User: What surface of the target does this binder cover?

Expert: It covers a mostly helical face of an archaeal signal transduction protein, where hydrophobic side chains lie among charged and polar ones, with a few loops alongside. The binder is an 84-residue minibinder that uses mainly its second and third helices.

User: Here is the target: MKVGEVMTKNVITLRPDMTVKEAMEILVKNNIGGAPVTVNGKLVGIVTQRDLLSYLDMAYKRQGWIFIPTPFDIIEVPKLTALPYEKFTEIYEKFGQERIENVMQKKVYFVEPDDDIEDAIQLLGKAKVNRLPVVDKDKNVVGIITRGDILRALAGYKEKK

And the starting binder: SEEEEENDRRLRGALRRARRLERAARRADRRGRLRDPDVAMSLLEQAFPILRVARSLPKSDRANQVYAVLSKVMVIVLSPDDSQ

How much of what follows is experimental?

Expert: None. The structures and all effects on binding are a prediction model's presumably reasonable guesses, not measurements. Each round modifies the best design so far, called the reference, and is compared with it.

User: What does D38→F do in the binder's second helix?

Expert: It ranks far lower, so the starting design remains the reference. The aspartate has no consistent target partner, and the phenylalanine variant has no reliably predicted binding position. The contacts do not explain this loss.

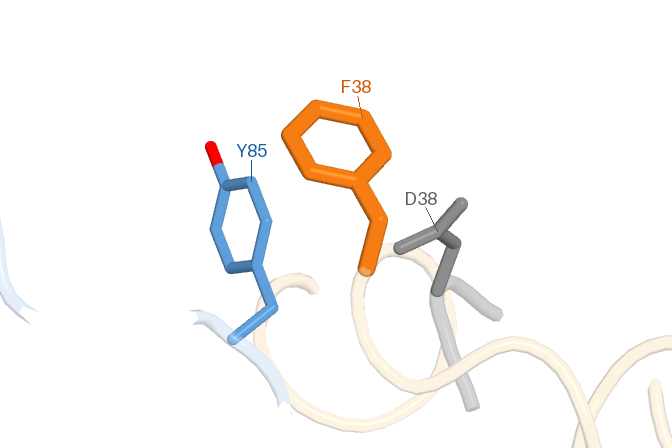
Binder D38→F with target Y85, showing the old side chain in gray, the new one in orange and the target in blue. Throughout, dashed lines are the polar contacts of just the one model drawn; the text counts only contacts that most of the models share.

User: What about P37→I in the second helix with Y67→N in the third?

Expert: Predicted binding is greatly reduced, and both are dropped. In the reference, binder P37 rests against target Y85, while binder Y67 lies against target R50 and L53 and hydrogen-bonds to that arginine. The variant cannot be placed with confidence, and either replacement could be responsible.

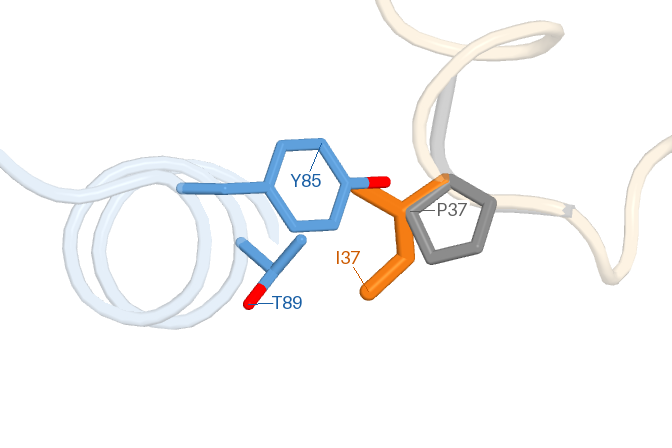
Binder P37→I, overlaid on the earlier pose, with target Y85 and T89.

User: And Y67→V alone?

Expert: This is expected to be a much weaker binder and is discarded. Its placement is uncertain, but valine is short and has no hydroxyl, so it probably cannot reproduce the tyrosine's hydrogen bond to target R50 or its broad contact with R50 and L53.

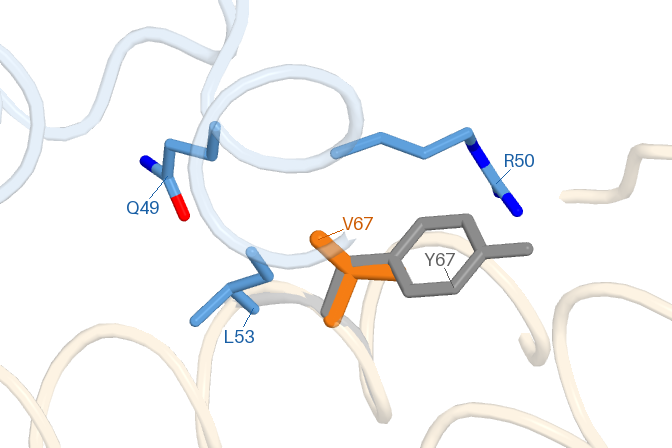
Binder Y67→V with target Q49, R50 and L53.

User: How does L44→A fare in the second helix?

Expert: It ranks far lower, so leucine stays. Binder L44 sits against the ring of target Y92. No dependable complex emerges with alanine, whose methyl group plausibly leaves a gap at this hydrophobic contact.

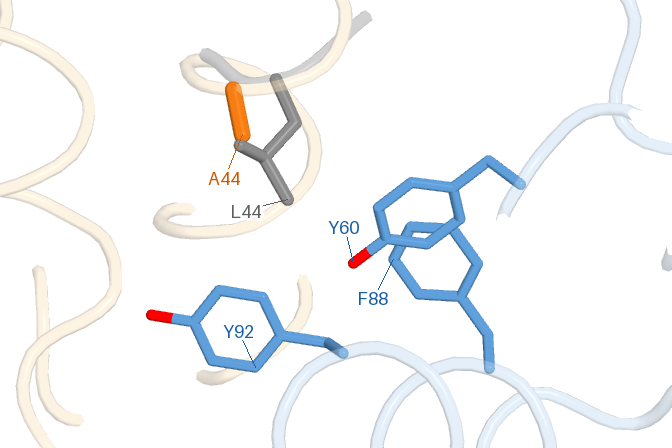
Binder L44→A, overlaid on the earlier pose, with target Y60, F88 and Y92.

User: What happens with K59→N, in the loop between those helices?

Expert: Predicted binding is improved, and this becomes the reference. The lysine hydrogen-bonds to the backbone of target K128, whereas asparagine only grazes that residue. Elsewhere, binder F48 gains contact with target Y92, and binder S71 loses its hydrogen bond to target Q49. The contacts offer no clear explanation, though removing a positive charge near target R50 and K128 may help.

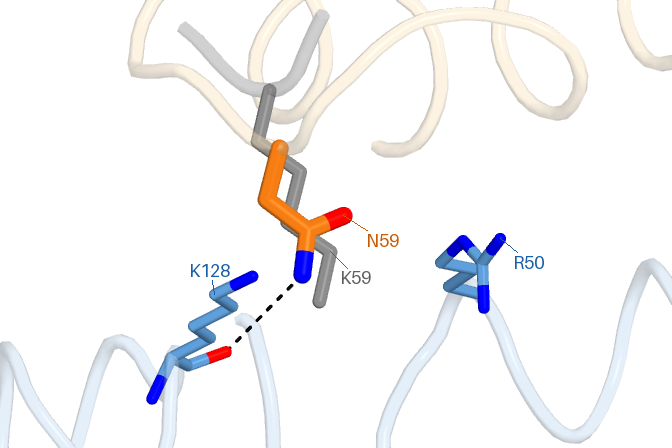
Binder K59→N with target R50 and K128.

User: What about F48→P with L51→M, both in the second helix?

Expert: The pair ranks far lower and is not kept. Binder F48 nestles among target L56, D57, Y60 and Y92, and binder L51 meets target L53 and D57. The variant has no trustworthy placement. Proline removes the aromatic ring and tends to disrupt helices, making it a suspect, but this round cannot separate the replacements.

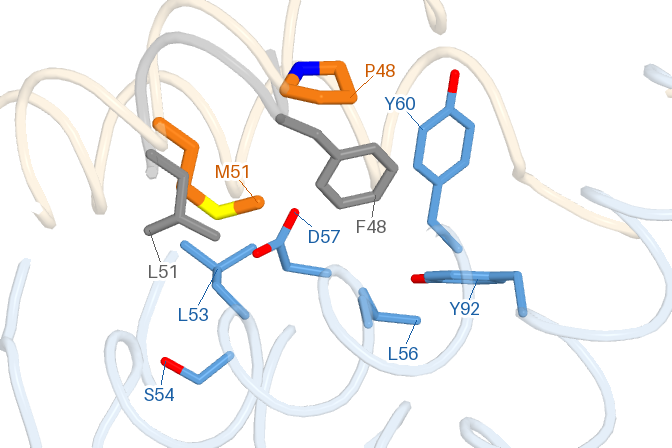
Binder F48→P and L51→M with target L53, S54, L56, D57, Y60 and Y92.

User: How does Y67→H compare?

Expert: Predicted binding is sharply reduced, and tyrosine stays. Histidine is aromatic and can hydrogen-bond, yet the variant finds no convincing position. Its smaller, more polar ring may be unable to cover target L53 while reaching target R50 as tyrosine does.

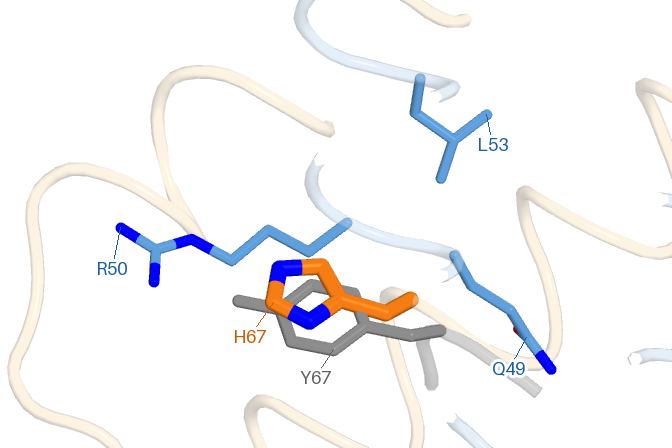
Binder Y67→H with target Q49, R50 and L53.

User: And R52→Y in the second helix with L70→T in the third?

Expert: The result is expected to be a far weaker binder, so neither carries forward. Binder R52 forms a salt bridge with target D57, and binder L70 touches target L53. The new contacts cannot be predicted reliably. Losing the charge, the hydrophobic contact or both could account for the drop.

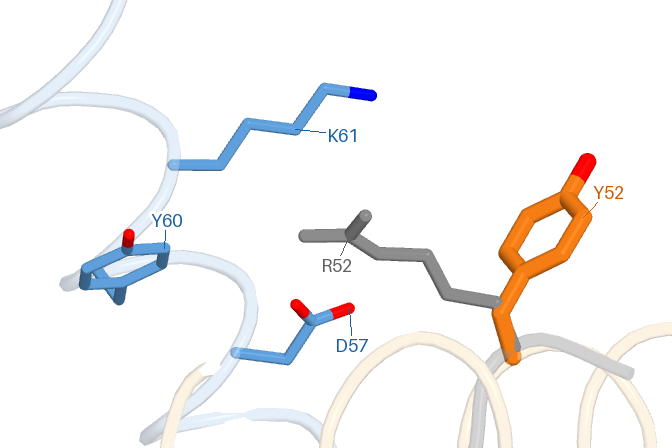
Binder R52→Y, overlaid on the earlier pose, with target D57, Y60 and K61.

User: What comes of S71→M in the third helix with P80→D in the loop after it?

Expert: The design ranks lower, and the reference stands. The serine contacts target Q49, while methionine also reaches target M24, V28, L52 and L53. The proline has no steady partner, and aspartate only brushes target K21. More contact thus brings no overall gain. Methionine may crowd the interface, or losing proline may loosen the binder's tail.

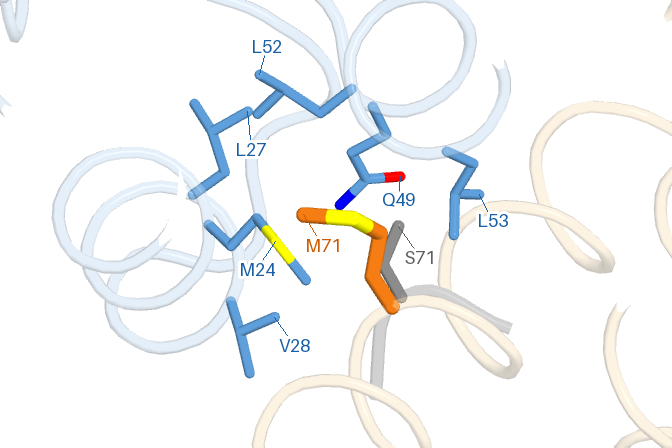
Binder S71→M with target M24, L27, V28, Q49, L52 and L53.

User: What does Y67→R do?

Expert: It ranks far lower and is set aside, with no reliable binding arrangement. Arginine would put a positive charge where tyrosine meets target R50 and L53. However, valine and histidine also fare badly, so the common cause is more likely the loss of tyrosine's particular fit.

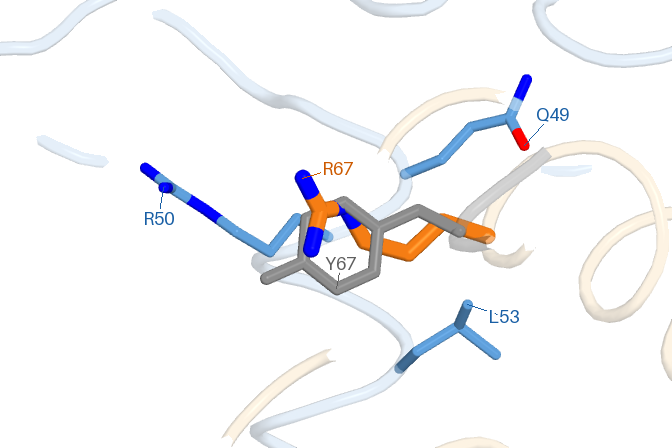
Binder Y67→R with target Q49, R50 and L53.

User: What about M41→V in the second helix?

Expert: Predicted binding is essentially unchanged, and the reference keeps methionine. Both side chains lean on target F88, which suggests that methionine's extra length adds little here.

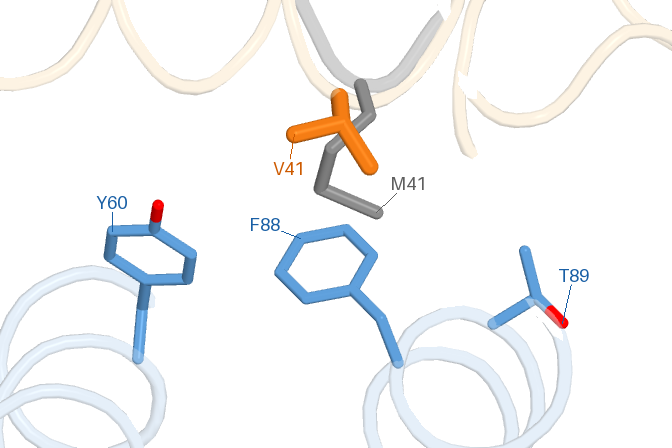
Binder M41→V with target Y60, F88 and T89.

User: And M41→E?

Expert: This is expected to be a stronger binder and becomes the reference. Glutamate keeps the contact with target F88, adds target K87, and hydrogen-bonds to the backbone of target F88 and T89. Binder D38 also gains a salt bridge with target K87. Meanwhile, binder F48 trades target Y92 for F88, binder R55 settles against target S54, and binder L70 leaves target L53. The new polar interactions plausibly anchor this end of the helix.

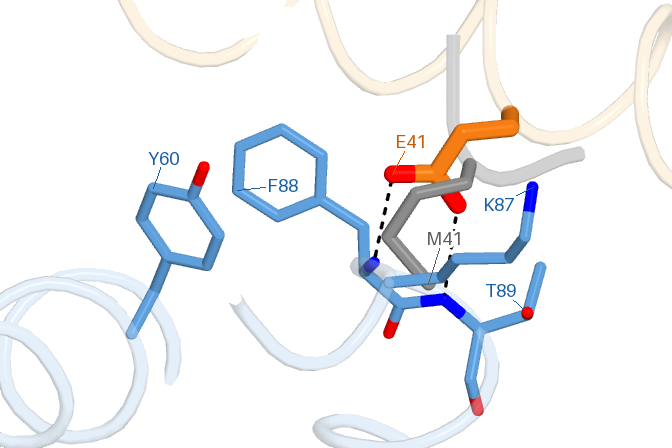
Binder M41→E with target Y60, K87, F88 and T89.

User: How do R55→L in the second helix and K72→R in the third fare together?

Expert: The design ranks higher, and both enter the reference. Binder R55 has a hydrogen bond to target S54 and a salt bridge with target D57, but lies near the target's positive R50 and K61. Leucine gives up those bonds and fits against target R50 and S54, while binder N59 gains a hydrogen bond to target R50. Binder position 72 touches target V28 either way. Relief of charge repulsion is a reasonable inference, though neither replacement is tested alone.

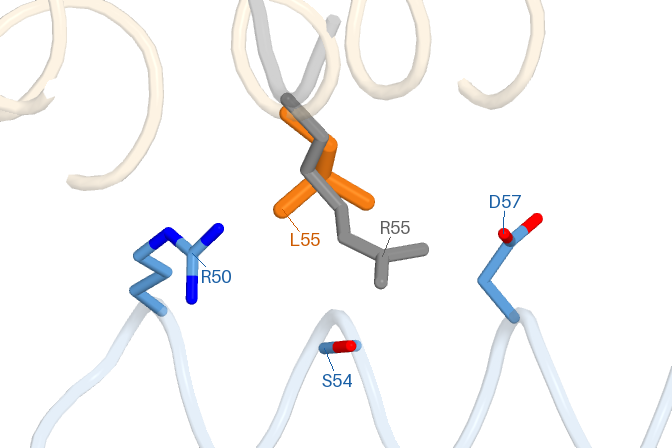
Binder R55→L with target R50, S54 and D57.

User: What about E41→K with Q84→H at the binder's C-terminus?

Expert: It ranks about the same, so the reference is retained. The binder shifts, and lysine lies against target Y85 and F88 without glutamate's backbone hydrogen bonds. Binder D38 loses its salt bridge, binder L78 leaves target T89, and binder F48 gains target Y60. Binder position 84 has no lasting contact before or after. The shifted arrangement may compensate for the losses, so a negative charge at binder position 41 does not appear essential.

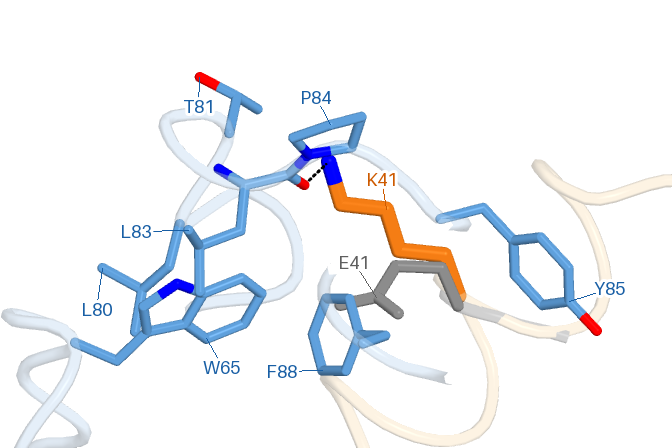
Binder E41→K, with the old binder overlaid on the new pose, and target W65, L80, T81, L83, P84, Y85 and F88.

User: What does L55→Y do?

Expert: Predicted binding is reduced, and leucine stays. Tyrosine keeps the contact with target S54, hydrogen-bonds to target D57, and exchanges leucine's packing against target R50 for a backbone hydrogen bond. However, binder N59 and S79 lose their hydrogen bonds to target R50 and E25, respectively, and binder V75 parts from target M24. The bulky ring may unsettle the wider interface.

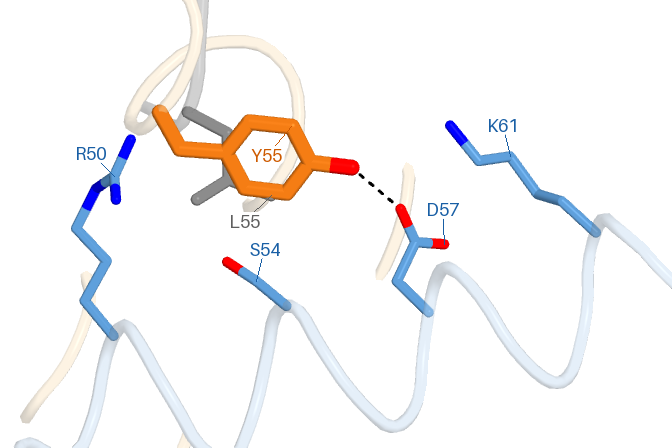
Binder L55→Y with target R50, S54, D57 and K61.

User: Which design is best overall?

Expert: The one carrying M41→E, R55→L, K59→N and K72→R. It ranks far higher than the start, and its interface is confidently predicted.

Its sequence is: SEEEEENDRRLRGALRRARRLERAARRADRRGRLRDPDVAESLLEQAFPILRVALSLPNSDRANQVYAVLSRVMVIVLSPDDSQ

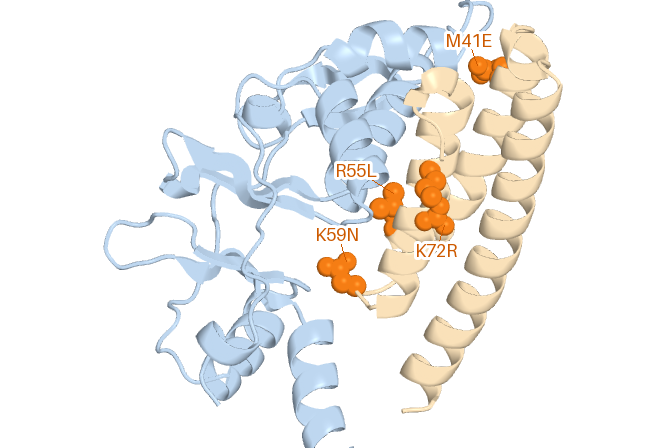
The final complex, with the target pale blue, the binder pale orange and side chains that differ from the start as orange spheres.

User: What does this target want from a binder?

Expert: The predictions favor hydrophobic contacts supported by well-placed polar ones. The clearest preference is tyrosine at binder position 67, against target R50 and L53. Binder L44, F48, M74 and L78 gather around target F88, binder L51 covers target L53, and binder V75 meets target M24 and V28. Of these hydrophobic residues, only L44 is tested alone.

Among polar contacts, the favored design has binder D38 and E41 beside target K87, although position 41 accepts other side chains, and binder R52 paired with target D57. Near target R50, it uses neutral residues, binder L55 and N59.

The predictions argue against valine, histidine or arginine at binder position 67, alanine at 44, phenylalanine at 38 and tyrosine at 55. With less certainty, because these come from paired replacements, they also discourage proline at 48, losing the charge at 52 and enlarging the serine at 71.